Target, cell wall hydrolase autolysin: MKVCIDIGHCPSAPGAENSHYGMSEYRFWRTFAQRLANYLNGYGHGAVIVNRETDGGGTGMTACVRACNEANADVIVALHANAFNGTASGTETLYWHSSSRGKRLAQCIQMQMVKALGLPDRGIKPITGTERGGAQLRGTVAPCVILEPFFIDNNRDYETALEHASNLCGAIAVGIANY

Starting design, a 70-residue minibinder: RDFNLNVLRALLRRVAAGDKDADDWLDEYAKEYGGNPNAPVTPEDAEIFKKLGRIYLASGMSVEDFLAFF

Predicted starting complex, target first:
């Protein structure tokens, strides 16, 4: 299977942040995506990384959807991290509400991420609008999921994700392989 | 927030070597040299680095693989 690994955001607009650790969604994921690609190759899957640093740092959902569709992948996995009030916690995966393949992909990955991190299982979430990456979920041709394994603005969630980063990477690869 | 990654690396290497005085070394370093405006290590940074040292040790990563997140 050919997997599109979409690094969320870009350097000039790096997403949500953890101010205590000086970390952003983009900065956390920029090296993780290559590690995930290596695990997928070990399962006999191809990987294409969408990294908007290399295209001059485009930030809009139109650019994101175009780059993900141009990858010509069988599935799309977008790497993000949640944020809310500093104390919200847990793992969730977003899919387009009417996508049965997106739902199955989300189920496979969500189960593995919860197992790897031991954070609260917030479940898989059907998205029906343009918020929370809905434009990407709706506009992509291949089944697409958005991974939100932890709340980056929650220090304990971030510390857990960093401690288990290798396990999380392997867990996402297993979820994709079991799809 | 821009961390002094050279100092963090030095701490993590001491932790990897089993140096039981690594935290004390960092406190002394921050006290004597951490006021440098070009390469600061505040007392708050030092407490964050000590926590990162424990996370690093629990993670099983190499020092450089861990630092790649920063």
């Amino acid at each position: 299977m050919k997997v599109c690994i979409d690094i969320g955001h870009c350097p000039s607009a790096p997403g949500a942040e953890n101010s205590h650790y000086g970390m952003s969604e983009y900065r956390f994921w920029r090296t993780f995506a290559q590690r995930l690609a290596n695990y997928l190759n070990g399962y006999g899957h191809g990987a294409v990384i969408v990294n908007r640093e290399t295209d001059g740092g485009g930030t809009g959902m139109t650019a994101c959807v175009r780059a993900c569709n141009e990858a010509n992948a069988d599935v799309i996995v977008a790497l993000h991290a949640n944020a809310f009030n500093g104390t919200a916690s847990g793992t969730e995966t977003l899919y387009w509400h009417s996508s049965s393949r997106g739902k199955r992909l989300a189920q496979c990955i969500q189960m593995q991420m919860v197992k790897a991190l031991g954070l609260p299982d917030r479940g898989i979430k059907p998205i029906t609008g343009t918020e929370r990456g809905g434009a990407q979920l709706r506009g992509t041709v291949a089944p697409c999921v958005i991974l939100e394994p932890f709340f980056i603005d929650n220090n304990r969630d971030y510390e857990t994700a960093l401690e288990h980063a290798s396990n999380l990477c392997g867990a996402i690869a297993v979820g994709i392989a079991n799809y | 927030r821009d961390f002094n990654l050279n100092v963090l690396r030095a701490l993590l290497r001491r932790v990897a070597a089993g140096d039981k005085d690594a935290d004390d070394w960092l406190d002394e370093y921050a006290k004597e040299y951490g006021g440098n405006p070009n390469a600061p290590v505040t007392p708050e940074d030092a407490e964050i680095f000590k926590k990162l040292g424990r996370i690093y040790l629990a993670s099983g990563m190499s020092v450089e693989d861990f630092l790649a997140f920063f």

All structures and binding effects here are computational predictions, with no experimental measurements behind them.

## Candidate 1: F69L

Phe69, in the binder's fourth helix, rests against the target's Phe28, Arg35, Leu162 and Ala165. Swapping it for leucine is expected to hurt, so the starting design remains the running best. Leu69 keeps Phe28 and Leu162, trades Arg35 and Ala165 for the target's Met23, Thr31 and Phe32, and makes a backbone hydrogen bond to its Arg27. Binder Met61 gains Phe32, but binder Asp65 loses its backbone hydrogen bond to Arg35 and binder Phe70 leaves Leu162. The smaller side chain seems to let the helix settle less favorably.

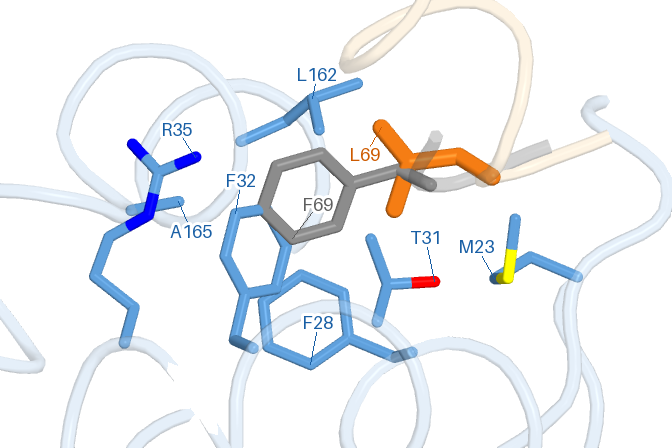
F69L among target Phe28, Thr31, Arg35, Leu162 and Ala165, with the old side chain gray, the new one orange and target residues blue. Dashes in these pictures mark polar contacts in a single prediction; some don't hold up in repeat predictions, and the text doesn't count them.

## Candidate 2: I48T, I55A and S59P

These swaps all fall in the binder's third helix, where Ile48 contacts target His20 and Tyr21, Ile55 lies across target Glu159, Leu162 and Glu163, and Ser59 meets Glu163. The candidate ranks far worse and is dropped. It cannot be placed reliably on the target. Trimming the isoleucines removes nonpolar surface and proline can disrupt a helix, but the damage cannot be assigned to any one swap.

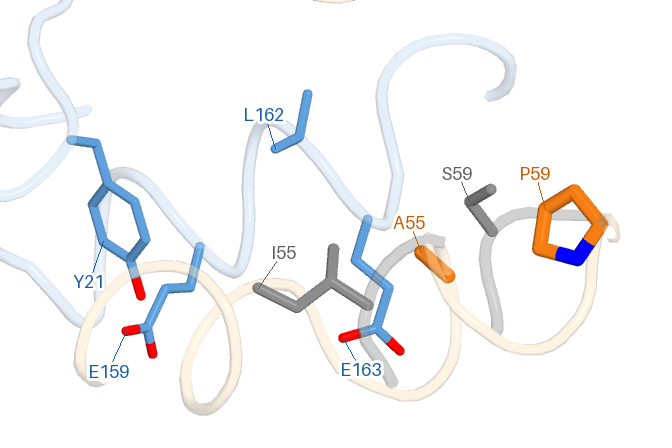
I55A and S59P overlaid on the earlier design's pose, near target Tyr21, Glu159, Leu162 and Glu163.

## Candidate 3: F66L

The binder's Phe66, in helix 4, leans on target Leu162. With leucine in its place, predicted binding is sharply reduced and the swap is discarded. No dependable binding arrangement emerges. Leucine is still hydrophobic, so the ring's size or flat shape probably matters.

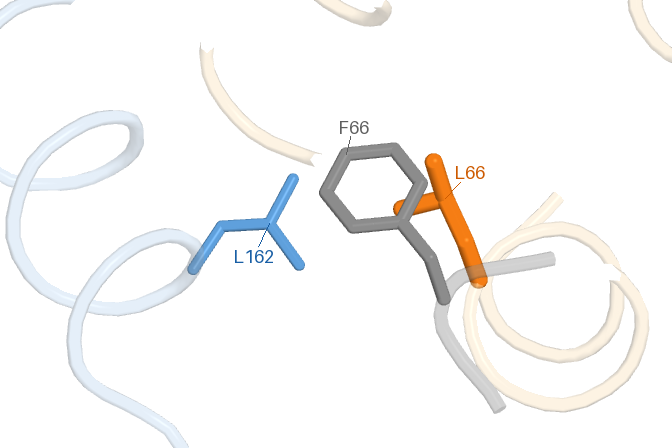
F66L beside target Leu162.

## Candidate 4: F66Q

Glutamine now replaces the same binder ring next to target Leu162. This is expected to hurt badly, and Phe66 stays. The position of the binder on the target is again uncertain. A leucine side chain offers an amide no hydrogen-bonding partner, which likely compounds the loss of the ring.

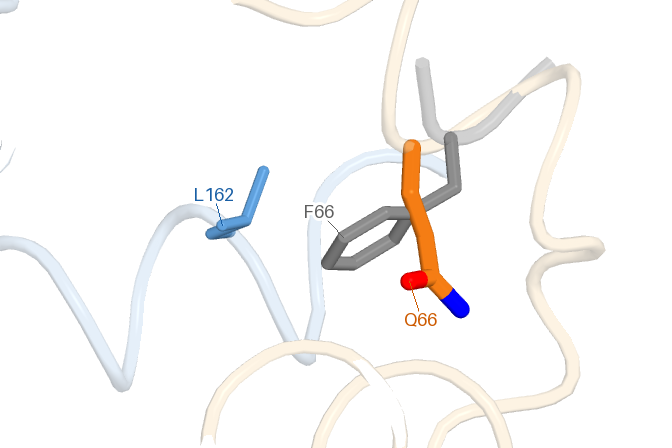
F66Q laid onto the earlier design's pose, next to target Leu162.

## Candidate 5: R1D

Arg1, at the binder's N-terminus, only grazes the target's Ser19, His20, Gly22 and Arg27. Reversing its charge improves predicted binding, and this candidate becomes the running best. Asp1 makes no persistent contact with the target, so no new interaction accounts for the gain. Removing a positive charge near Arg27 might contribute, though that is conjecture.

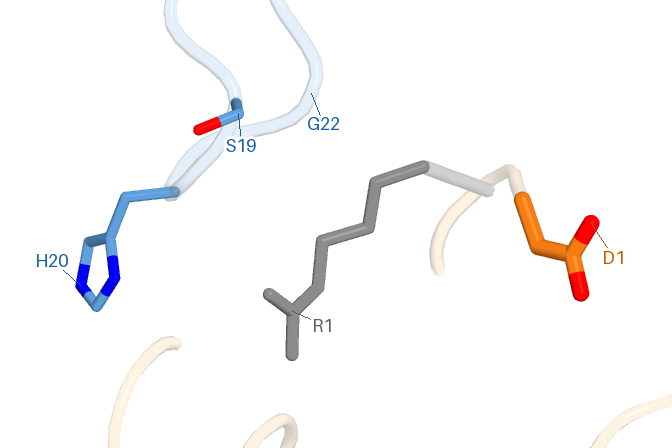
R1D near target Ser19, His20 and Gly22.

## Candidate 6: D1R, R14K and K20E

Arginine returns to binder position 1, alongside swaps at Arg14 in helix 1 and Lys20 in a loop. None of the outgoing residues is in steady contact with the target. The combination ranks worse, and the Asp1 design is retained. Arg1 brushes target Ser19, His20 and Gly22, while binder Lys14 and Glu20 stay clear. In helix 4, Asp65 exchanges its backbone hydrogen bond to target Arg35 for a salt bridge, Phe69 loses Arg35, and Phe70 loses target Met23. Undoing R1D could explain the decline, but the other swaps may share in it.

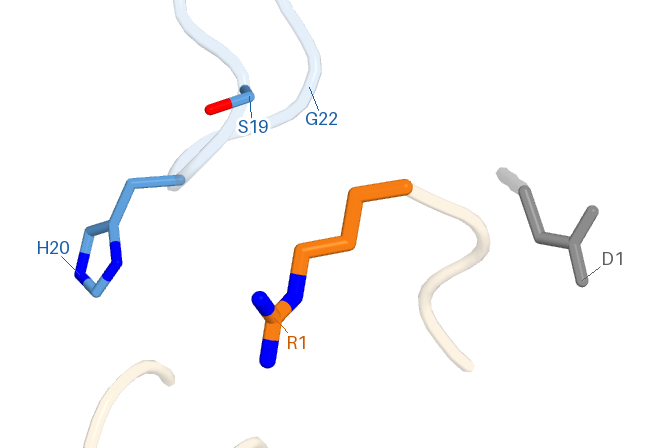
D1R alongside target Ser19, His20 and Gly22.

## Candidate 7: F70L

The binder's last residue, Phe70, sits against target Met23 and Leu162 and makes a backbone hydrogen bond to target Arg27. Predicted binding is reduced with leucine here, so the ring is kept. Leu70 preserves the hydrogen bond and the Leu162 contact but misses Met23, and binder Phe69 comes away from target Phe28 and Leu162. Binder Met61 gains target Ser166, and Asp65 again switches to a salt bridge with Arg35. The terminal ring may both cover Met23 and help seat its neighbor.

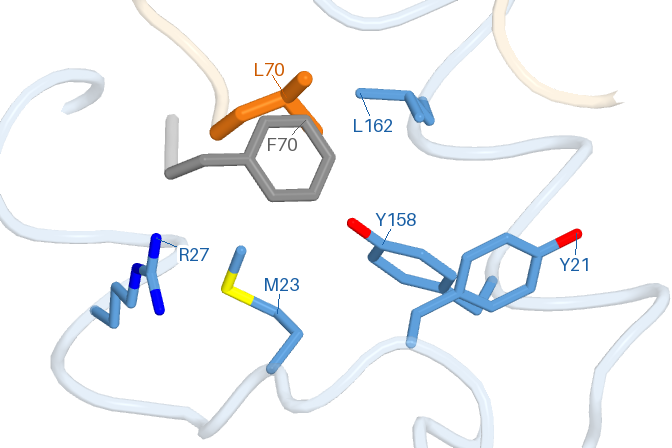
F70L with target Tyr21, Met23, Arg27, Tyr158 and Leu162.

## Candidate 8: F66V

Valine is tried in place of binder Phe66, the ring against target Leu162. It ranks far worse and is set aside. The model finds no convincing placement for this binder. Valine is short and poorly suited to helices, but since leucine and glutamine fare similarly, the missing ring is the likelier common cause.

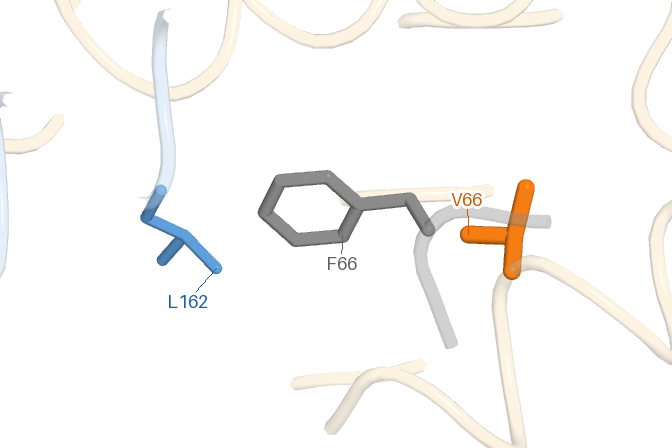
F66V next to target Leu162.

## Candidate 9: I55G

This swap removes the side chain of binder Ile55, which spans target Glu159, Leu162 and Glu163. Predicted binding is greatly reduced, leaving the running best as it was. The complex no longer has a well-defined geometry. Glycine cannot cover Leu162 or the glutamates' nonpolar stems, and its flexibility may also loosen helix 3.

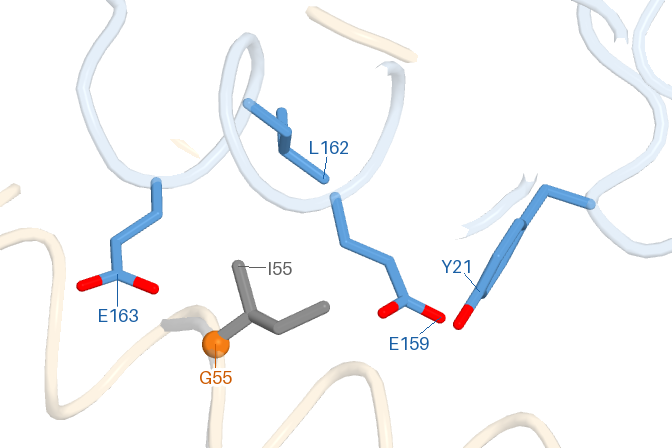
I55G superimposed on the earlier design's pose, with target Tyr21, Glu159, Leu162 and Glu163.

## Candidate 10: I55V

Valine shortens binder Ile55 by one carbon where it meets target Glu159, Leu162 and Glu163. The swap is expected to hurt, though less than glycine, and is not kept. Val55 reaches all the same residues, presumably less snugly. The trend from isoleucine through valine to glycine suggests that nonpolar volume matters here.

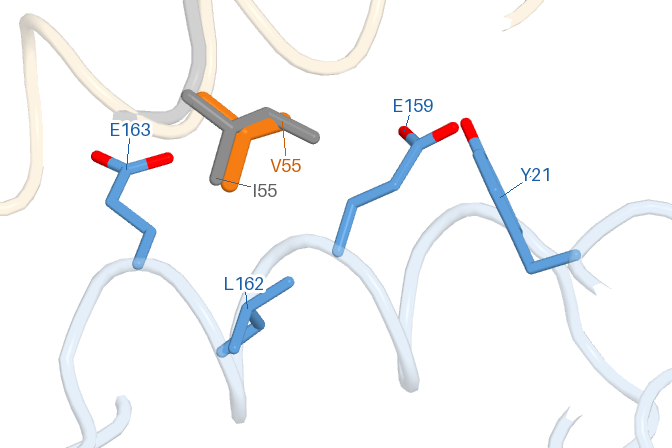
V55 in place of isoleucine (I55V), facing target Tyr21, Glu159, Leu162 and Glu163.

## Candidate 11: F69L with Asp1

Leucine again replaces the binder ring that contacts target Phe28, Arg35, Leu162 and Ala165, now in the design carrying R1D. This time it ranks far worse, and Phe69 remains. No trustworthy bound structure is obtained. Both attempts suggest that leucine fills this site poorly, although the contacts do not explain why the penalty is larger here.

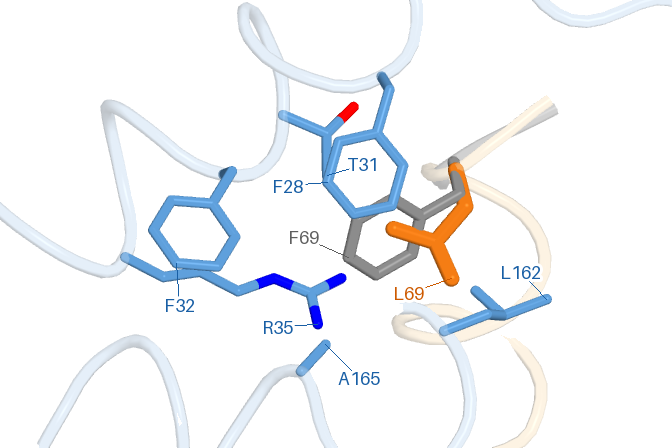
F69L placed on the earlier design's pose, among target Phe28, Thr31, Phe32, Arg35, Leu162 and Ala165.

## Candidate 12: F69Y

Tyrosine adds a hydroxyl to binder Phe69, in its site by target Phe28, Arg35, Leu162 and Ala165. Predicted binding is essentially unchanged, and the running best keeps phenylalanine. Tyr69 holds Phe28, Leu162 and Ala165 and adds target Thr31 and Phe32. It gives up Arg35, which binder Asp65 now engages through packing and a salt bridge. The aromatic ring appears to be what counts, with the hydroxyl merely tolerated.

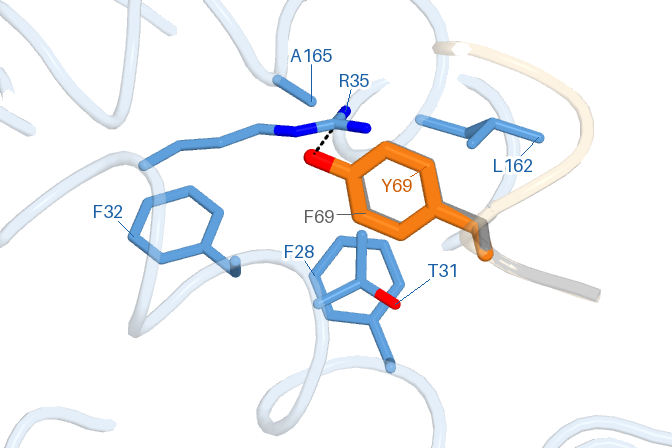
F69Y surrounded by target Phe28, Thr31, Phe32, Arg35, Leu162 and Ala165.

## Candidate 13: A68G

In the running best, Ala68 of helix 4 touches target Thr31 and also makes a backbone hydrogen bond to it. The glycine candidate ranks worse and goes no further. The hydrogen bond survives, but the packing is gone. Alanine's methyl group probably supplies a small, useful contact while also steadying the helix.

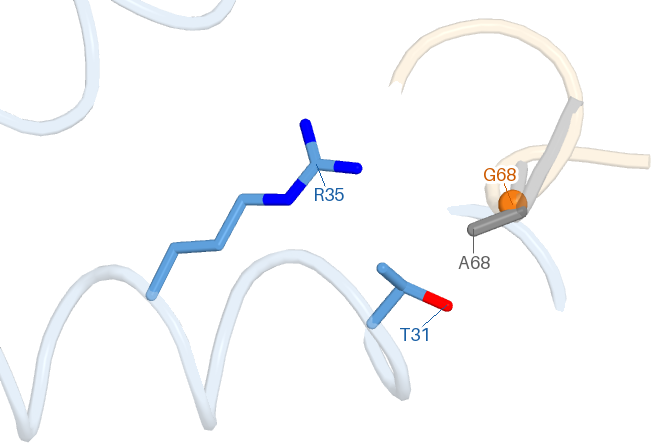
A68G near target Thr31 and Arg35.

## Candidate 14: D1R, D2V and L11Q

The swaps affect Asp1 and Asp2 at the binder's N-terminus and Leu11 in helix 1, none of which has a lasting target contact. Together they are expected to help, and all three enter the running best. Arg1 now donates a hydrogen bond to the backbone of target His20, whereas Val2 and Gln11 make no steady contact. The new neighbors may position the arginine better, but no swap can be credited alone. Since the earlier designs with Arg1 ranked below the Asp1 design, its value seems to depend on context.

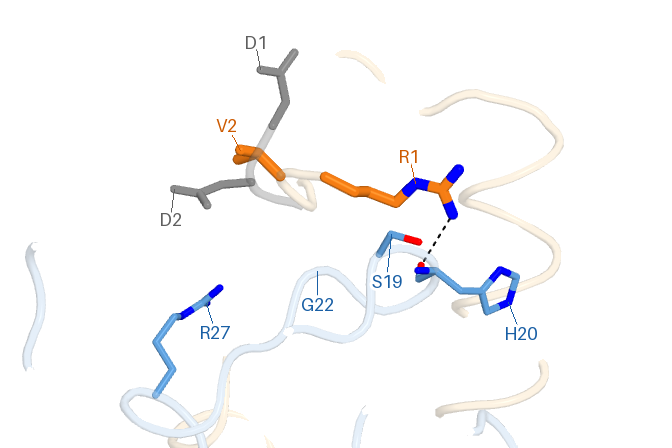
D1R and D2V near target Ser19, His20, Gly22 and Arg27.

## Candidate 15: L52M, F66M and F69Q

Binder Leu52, in helix 3, rests on target Tyr21. It changes along with Phe66, against target Leu162, and Phe69, against target Phe28, Arg35, Leu162 and Ala165. Predicted binding is severely reduced, and none of the swaps is carried forward. The binder's placement becomes unreliable. Losing both rings is a plausible cause given the earlier single swaps, so this says little about Met52 itself.

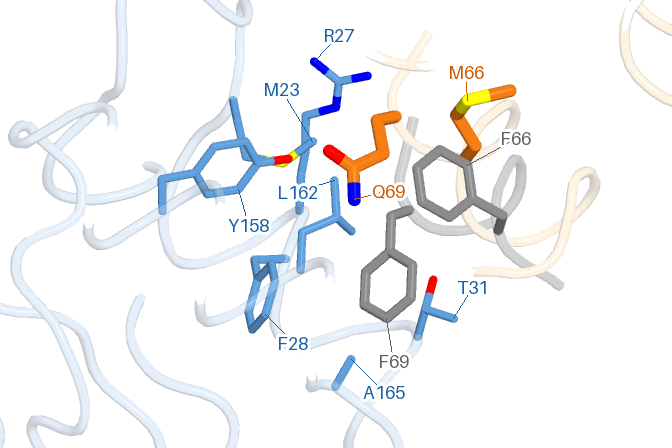
F69Q and F66M mapped onto the earlier design's pose, with target residues including Met23, Phe28, Thr31, Leu162 and Ala165.

## Candidate 16: F3L

Phe3, in the binder's N-terminal loop, lies against target Tyr21. With leucine there, the candidate ranks better and takes over as the running best. Leu3 makes only glancing contact with Tyr21, so extra packing does not explain the result. A smaller side chain may simply be easier to accommodate near binder Ile48 and Leu52, which also contact that tyrosine.

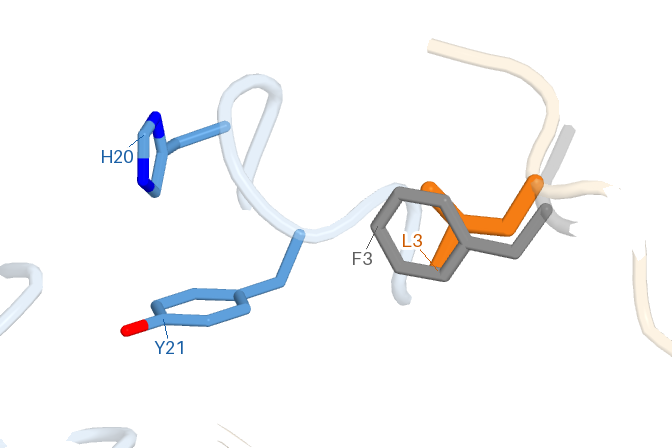
F3L beside target His20 and Tyr21.

## Candidate 17: G34K

Gly34 lies in a binder loop with no sustained target contact. Lysine here ranks about the same and is not adopted. Lys34 also stays off the target, which probably explains the indifference. Binder Leu3 settles against target Tyr21 and binder Phe70 gains a backbone hydrogen bond to target Arg30, without any clear predicted benefit.

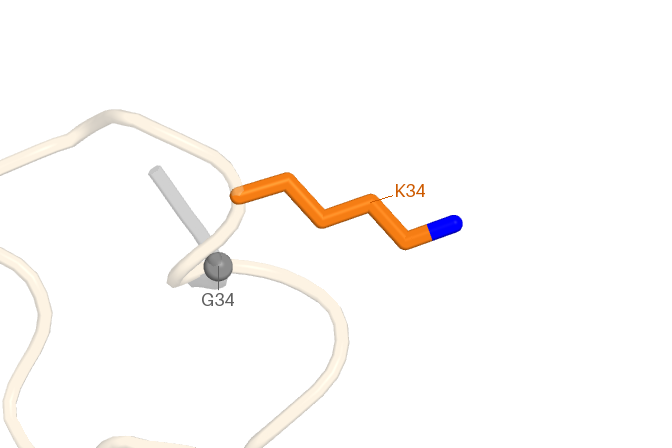
G34K, with no target residue close enough to be drawn.

## The final design and what the target favors

The best design overall is candidate 16: RVLNLNVLRAQLRRVAAGDKDADDWLDEYAKEYGGNPNAPVTPEDAEIFKKLGRIYLASGMSVEDFLAFF

It differs from the start by D2V, F3L and L11Q, with position 1 back at arginine. It ranks far better than the starting design, and its interface is predicted with confidence.

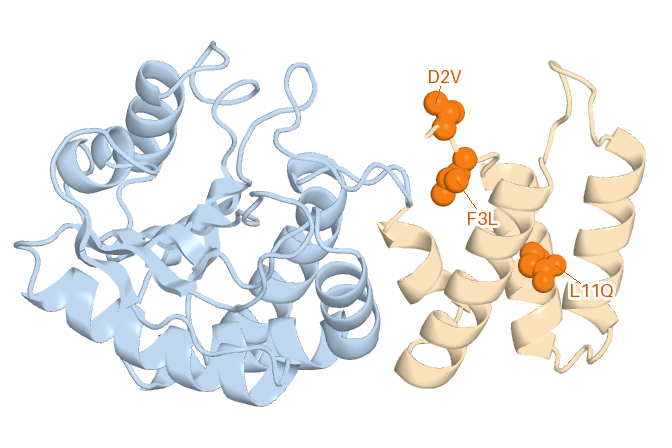
The whole final complex, with the target pale blue, the binder pale orange and side chains that differ from the start as orange spheres.

The predictions favor an aromatic cluster at the binder's C-terminus: Phe66 against target Leu162, phenylalanine or tyrosine at 69 among target Phe28, Phe32, Leu162 and Ala165, and Phe70 over target Met23. Backbone hydrogen bonds from binder Asp65, Ala68 and Phe70 to target Arg35, Thr31 and Arg27, respectively, border this cluster.

Helix 3 supplies the other main surface, where isoleucine is favored over smaller residues at 55, across target Glu159, Leu162 and Glu163. Binder Ile48 and Leu52 cover target Tyr21, and Ala58 and Ser59 meet Glu163, though none of these was varied alone.

The modelled gains come from the binder's N-terminal region, where leucine is preferred to phenylalanine at 3 and Arg1 reaches target His20 in the design carrying Val2 and Gln11. The predictions argue against replacing the C-terminal rings with aliphatic or amide side chains, shrinking Ile55, or putting glycine at 68.